# Mutations in a nanobody designed against acyl carrier protein

The target was acyl carrier protein from Hyphomicrobiales.

Target sequence: MQASFDSDRVLRWIVVYLAVISGEDSDTIDPDMPLSHFDLDSVDAVEMALQFETTFDRQIGAEFFLAANATVRGLAELIIANAAAHAD

Starting nanobody, numbered sequentially: EVQLQESGGGLVQAGGSLRLSCAASGRTFSISNMGWFRQAPGKEREFVAEIDWGDGTAYYADSVKGRFTISRDNAKNTVYLQMNSLKPEDTAVYYCAAKERGARPIAYWGQGTQVTVSS

Folding the sequences together gives this model.
């Protein structure tokens, strides 16, 4: 099943993914939480990028999931902005 | 181990202010983030605010932006939550939380402090 690619869908996917790897309930993960809360390392980032590609049928650099000073919402926005910039 | 002790909760009229404190003790060198969550009766615990322990960058839930301020005192290993313009909807038990570097999920929680905002 291929998810549609928009800001809301990407954000919800990120929240669910972070909930799974952290063991937290997705209801407790707020989009305004810092990404650093989840302490992702490079292995985590590569795995998340691969799952992103499977889910959205798009490639993404693993470095997006290691973005400094980003919120969960900010990550979704960066991903969408990057996709929009390359669609042209 | 890290121990967290909240204080400053209480009963306040809508529009009023309270300041919560959370003192961390023990092996505090491993703390990477500290923050506040709250839980109202019958609801899930929800994020309120978090501060990056290294650079002091503060993050807030949308529902409290502009009204609440998180701050820290590194010398005392203490975080504060200044709550202004309080609403009845802010009524909850407020929990201090500390994220240990490398740990999942959030490793340490305080016992909670009740905040009650009367209309």
């Amino acid at each position: 099943m291929q998810a549609s690619f928009d800001s809301d869908r990407v954000l919800r996917w990120i929240v669910v993914y972070l909930a799974v790897i952290s063991g937290e309930d997705s209801d407790t993960i707020d989009p305004d939480m810092p990404l650093s809360h989840f302490d992702l390392d490079s292995v985590d980032a590569v795995e998340m990028a691969l799952q992103f590609e499977t889910t959205f049928d798009r490639q993404i650099g693993a470095e997006f999931f290691l973005a400094a000073n980003a919120t969960v919402r900010g990550l979704a926005e960066l991903i969408i902005a990057n996709a929009a910039a390359h669609a042209d | 181990e890290v121990q967290l002790q909240e204080s400053g909760g209480g009963l306040v009229q809508a529009g009023g202010s309270l300041r919560l404190s959370c003192a961390a003790s023990g092996r505090t060198f491993s703390i990477s983030n500290m923050g506040w969550f709250r839980q109202a009766p019958g609801k899930e615990r929800e994020f309120v605010a978090e501060i990056d322990w290294g650079d002091g960058t503060a993050y807030y839930a949308d529902s409290v932006k502009g009204r609440f301020t998180i701050s820290r005192d590194n010398a005392k290993n203490t975080v504060y939550l200044q709550m202004n313009s309080l609403k009845p909807e802010d009524t909850a038990v407020y929990y201090c939380a500390a994220k240990e570097r490398g740990a999942r999920p959030i490793a340490y929680w305080g016992q909670g402090t009740q905040v009650t905002v009367s209309s």

All structures and outcomes came from computational prediction, not measurement.

## Trial 1

With P105S and A107P in CDR3, predicted engagement was greatly impaired relative to the starting design, the initial reference. P105 had only grazed target S22, and A107 had no steady contact. The variant could not be placed reliably, which these sparse contacts did not explain.

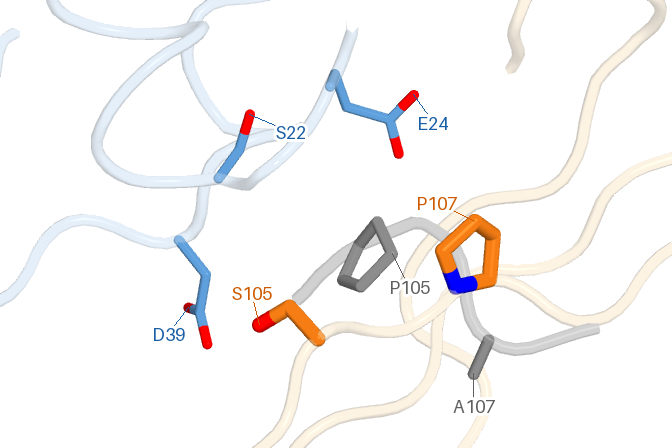
P105S and A107P overlaid on the reference near target S22, E24 and D39, with old side chains gray, new ones orange and target residues blue. Each close-up shows one of several predicted models, with close polar atoms joined by dashes; the text follows the consensus of the predictions, so the two can differ.

## Trial 2

W53V and I106G produced much weaker predicted binding. In the reference, W53 in CDR2 lacked a steady partner, while I106 in CDR3 rested against target H37. No dependable complex emerged, possibly because glycine made CDR3 too flexible.

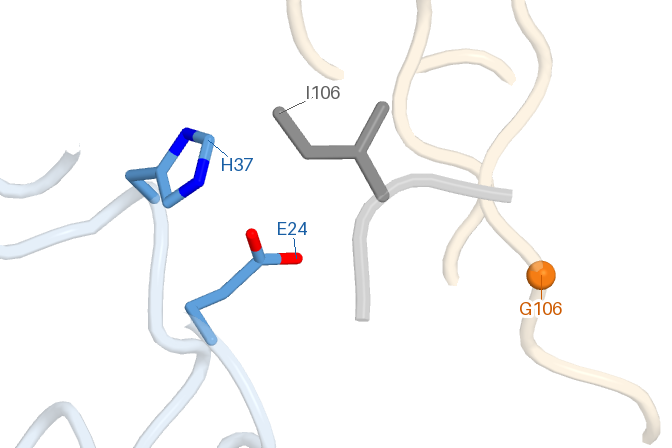
I106G overlaid on the reference near target E24 and H37.

## Trial 3

According to the prediction, D52S and D55Y made the binder far worse at holding the target. These CDR2 aspartates had merely brushed target S36 and N69, respectively. Such marginal contacts did not explain why the variant's placement became uncertain.

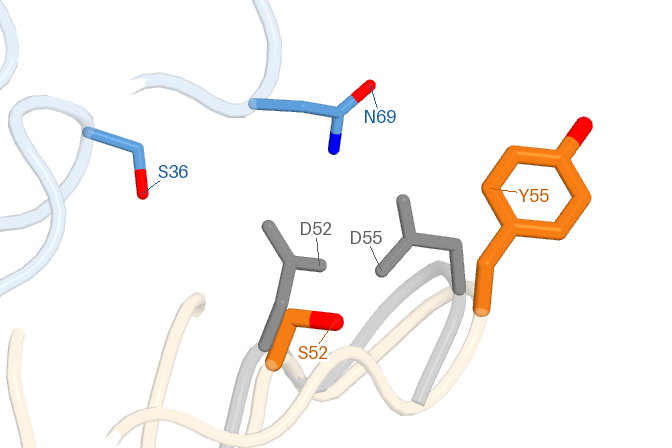
D52S and D55Y overlaid on the reference near target S36 and N69.

## Trial 4

Predicted affinity with N33G, T57G, Y59T and I106T declined steeply, with no reliable binding mode. N33 in CDR1 had hydrogen-bonded to target S36. In CDR2, T57 had skimmed target N69 and Y59 had lain against target P34 and T71. Shrinking these side chains along with I106 probably removed too much contact surface.

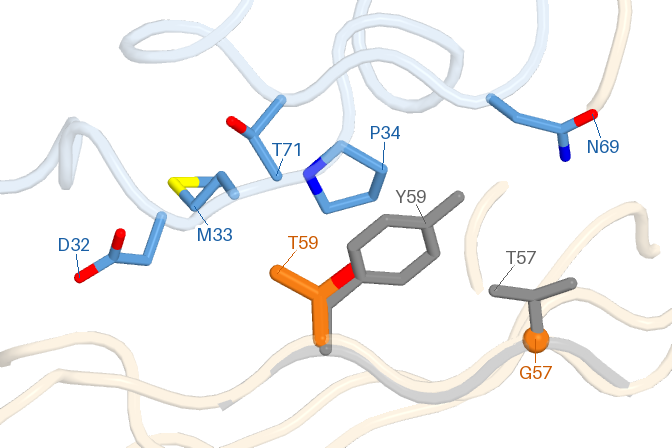
Y59T and T57G overlaid on the reference near target P34, N69 and T71.

## Trial 5

The D52N and I106G variant sharply reduced modelled binding and had no clear orientation. D52 had been marginal to target S36, whereas I106 had contacted target H37. This second loss involving G106 was consistent with a loosened loop, although neither trial isolated it.

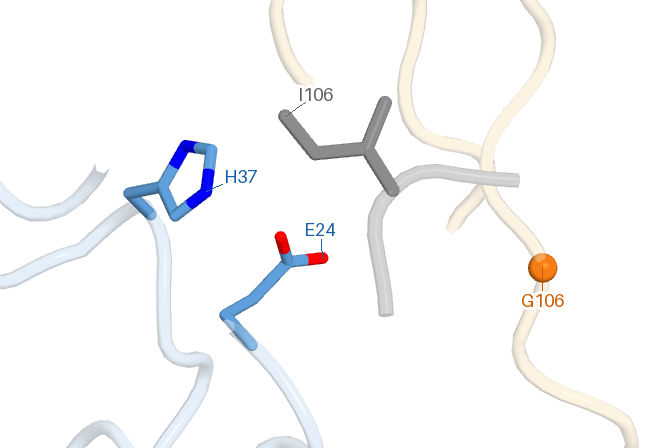
I106G overlaid on the reference beside target E24 and H37.

## Trial 6

When the binder took on Y59H, G102P and P105R, expected engagement was severely impaired, and its placement was unresolved. The backbone of G102 in CDR3 had hydrogen-bonded to target D39, an arrangement that proline, rigid and lacking an amide hydrogen, might prevent. Histidine also offered less surface than Y59 to target P34 and T71.

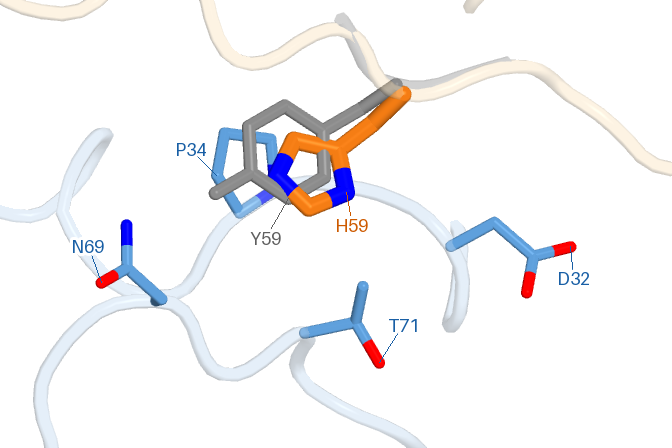
Y59H overlaid on the reference near target D32, P34, N69 and T71.

## Trial 7

S32N and I106P produced tighter predicted binding, and this variant became the reference. In CDR1, N32 formed a hydrogen bond to the backbone of target S36, where the shorter serine had made no steady contact. P106 gave up the contact with target H37, and binder D62 lost a backbone hydrogen bond to target D32, so both were dispensable here. The new bond or a stiffer CDR3 may have supplied the gain.

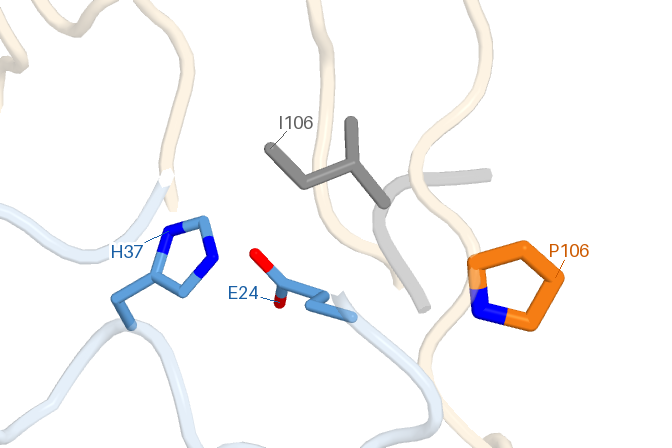
I106P with target E24 and H37.

## Trial 8

D55E, P105S and A107P made the binder better at holding the target in the prediction, and all were carried forward. P107 gained a contact with target E24, S105 still grazed target S22, and E55 had no steady partner.

Elsewhere, binder N32 met target D39, and binder N33 switched its hydrogen bonding from target S36 to H37. Binder F47 and K65 lost their contacts with target D32. The two CDR3 mutations had fared badly in trial 1, so their effect apparently depended on context, perhaps the adjacent P106.

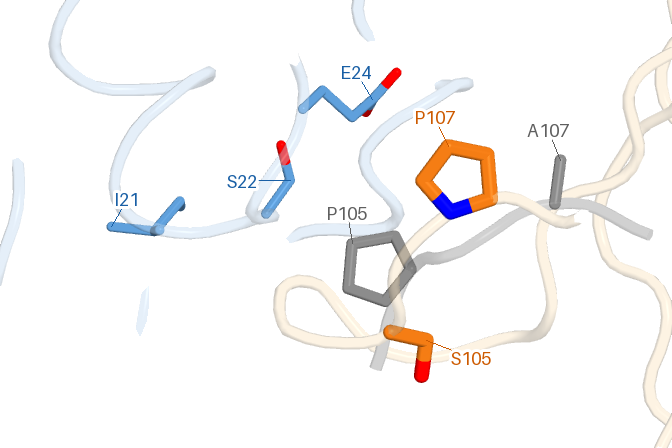
P105S and A107P with target I21, S22 and E24.

## Trial 9

Computed affinity with S30N, N33Y, D52N and W53V improved, making this variant the reference. Where N33 had hydrogen-bonded to target H37, Y33 lay across target P34, S36 and H37 and hydrogen-bonded to S36. Binder K65 regained its salt bridge to target D32, while binder N32 lost its bond to target S36 and its contact with D39.

The other mutated positions had no steady contacts. Tyrosine, whose ring suits proline and histidine surfaces, was thus the likeliest contributor, though it was not tested alone.

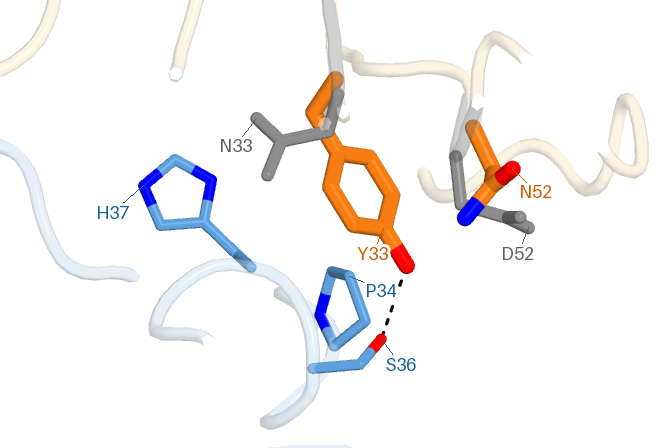
N33Y and D52N with target P34, S36 and H37.

## Trial 10

The Y33I and E100G variant greatly reduced predicted binding. I33 kept only target H37, lacking the reach and hydroxyl of tyrosine, and position 100 had no steady contact in either form. Framework F37 moved from target T28 to M33, and framework E44 left target D27, suggesting that the whole binder had shifted.

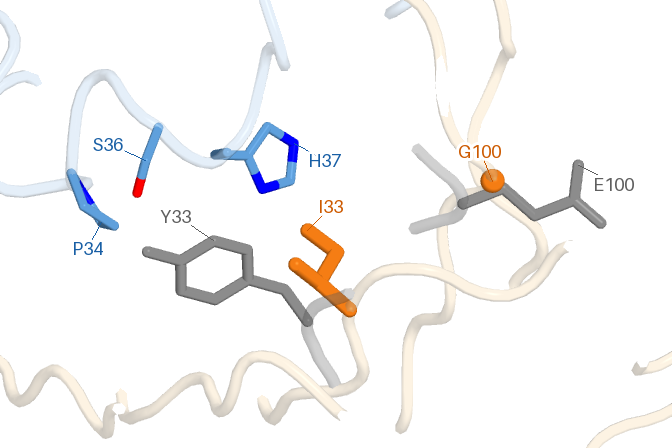
Y33I and E100G with target P34, S36 and H37.

## Trial 11

With N32K, Y33F and R104G, modelled engagement was strongly impaired. F33 preserved the ring contacts but could not hydrogen-bond to target S36. G104 gave up the arginine's salt bridge to target E47 and most of its contact with target I21. These losses apparently outweighed the bonds from K32 to the target's S36 backbone and D39 carboxylate.

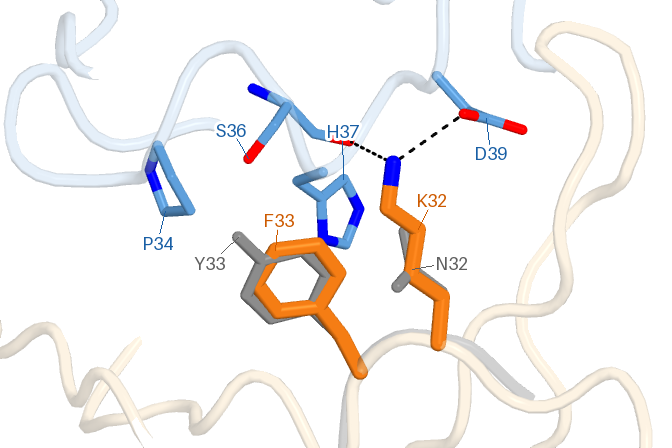
Y33F and N32K with target P34, S36, H37 and D39.

## Trial 12

Y33H and R101Y left predicted binding essentially unaltered, and the reference was retained. H33 lost target P34 but kept S36 and H37, including the hydrogen bond to S36. Y101 lay against target D39 as arginine had, and binder N32 bonded again to the target's S36 backbone. A smaller polar ring therefore seemed adequate at position 33 in this combination.

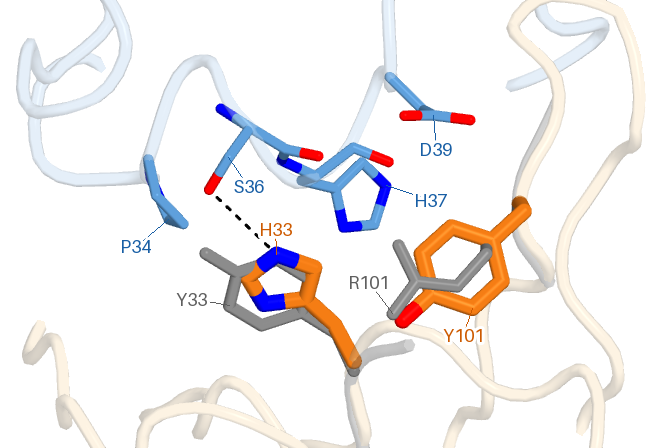
Y33H and R101Y with target P34, S36, H37 and D39.

## Trial 13

According to the prediction, Y33K, G102L and S105R made the binder much worse at holding the target. K33 formed a salt bridge with target D39 but abandoned P34 and S36, while L102 lost the backbone hydrogen bond to target D39. R105 gained a backbone bond to target S22, and the framework shifted much as in trial 10. Added positive charge did not appear to compensate, even on this acidic surface.

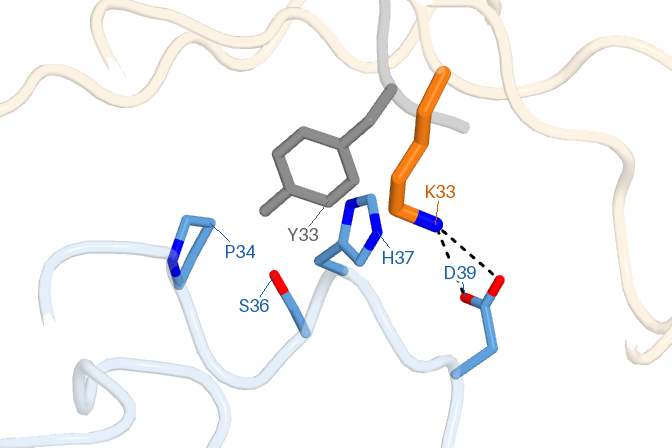
Y33K with target P34, S36, H37 and D39.

## Trial 14

Expected affinity with N32L, Y33S and E55S declined from the reference. L32 reached target D39 and S55 made no steady contact. S33 only brushed target H37, probably being too short to replace the ring. The salt bridge from binder K65 to target D32 also disappeared.

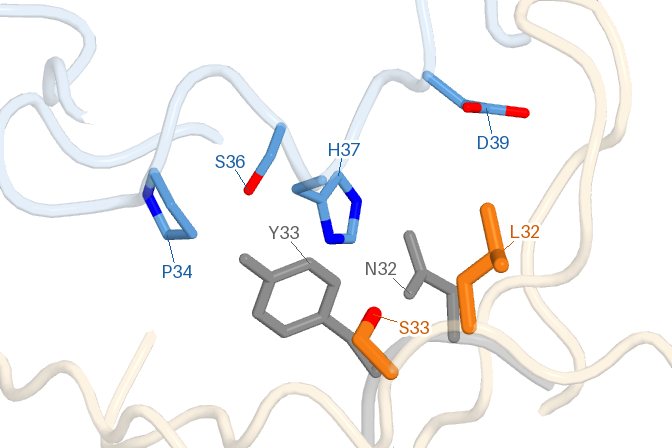
Y33S and N32L with target P34, S36, H37 and D39.

## Trial 15

The Y33W, Y59W, A103K and R104G variant sharply reduced computed binding. W33 hydrogen-bonded to the backbone of target H37 but lost P34 and S36, whereas W59 kept target P34 and T71 and added N69. K103 traded contact with target L40 for a salt bridge to D44, and G104 lost target I21 and E47. Framework F37 and R45 left target T28, perhaps because the bulkier residues displaced the binder.

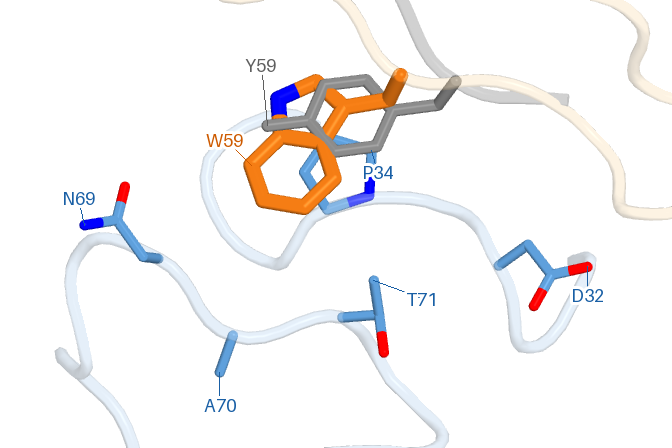
Y59W with target D32, P34, N69, A70 and T71.

## Trial 16

When the binder took on Y33R, E50R, Y59G and A103I, predicted engagement was severely impaired, with no trustworthy placement. Y33, E50 and Y59 had all contacted target P34, E50 had hydrogen-bonded to target H37, and A103 had touched target L40. Removing both rings and reversing a charge plausibly dismantled this patch.

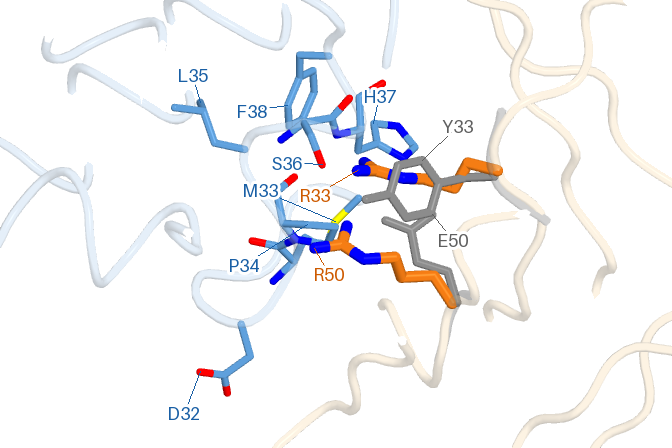
E50R and Y33R overlaid on the reference near target P34, S36 and H37.

## Trial 17

E50M and Y59T produced far weaker predicted binding and no well-defined complex. Methionine was a poor substitute for the carboxylate that had bonded to target H37, and threonine was probably too short to span target P34 and T71. Their separate contributions remained unknown.

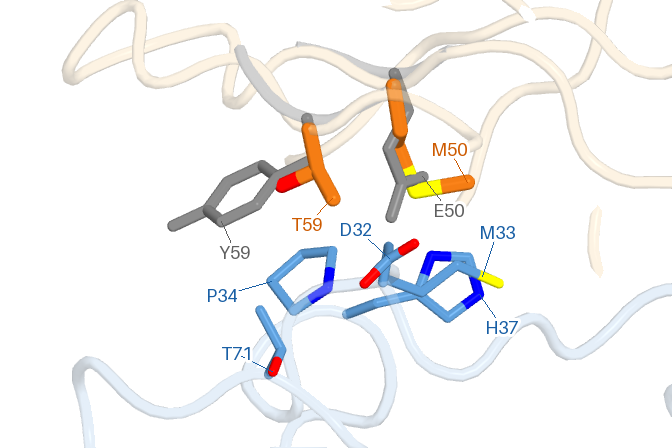
E50M and Y59T overlaid on the reference near target P34, H37 and T71.

## Final design and target preferences

The best design came from trial 9 and was predicted to bind far better than the start. It carried S30N, S32N, N33Y, D52N, W53V, D55E, P105S, I106P and A107P.

Final sequence: EVQLQESGGGLVQAGGSLRLSCAASGRTFNINYMGWFRQAPGKEREFVAEINVGEGTAYYADSVKGRFTISRDNAKNTVYLQMNSLKPEDTAVYYCAAKERGARSPPYWGQGTQVTVSS

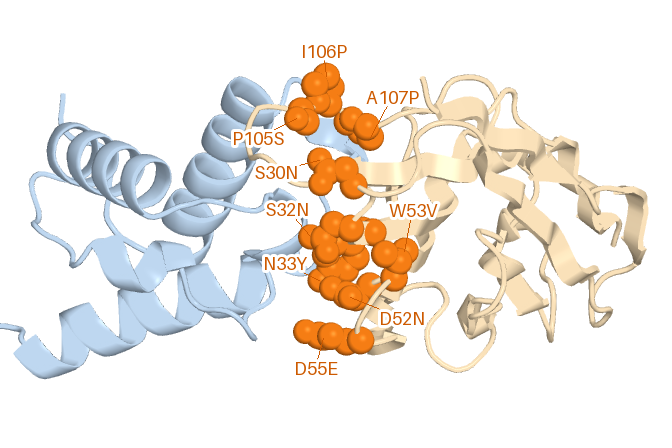
The final complex, with the target pale blue, the binder pale orange and side chains differing from the start as orange spheres.

The predictions favored a binder that surrounded target P34, S36 and H37 with a hydrogen-bonding ring at position 33 (tyrosine, with histidine tolerated), glutamate at 50 and tyrosine at 59. In CDR3, they favored G102 bonding to target D39, a small A103 against target L40, R104 reaching target I21 and E47, and prolines at 106 and 107. The framework supported these with F37 and R45 on target T28, F47 on target D30 and M33, and K65 paired with target D32.

Because mutations always came in groups, individual preferences remained inferences. The predictions argued against small, aliphatic or lysine-like residues at binder position 33, rings there that missed the bond to target S36, replacement of binder E50, Y59 or G102, and glycine at 104 or 106. They also disfavored gaining salt bridges to this acidic target at the expense of the established fit.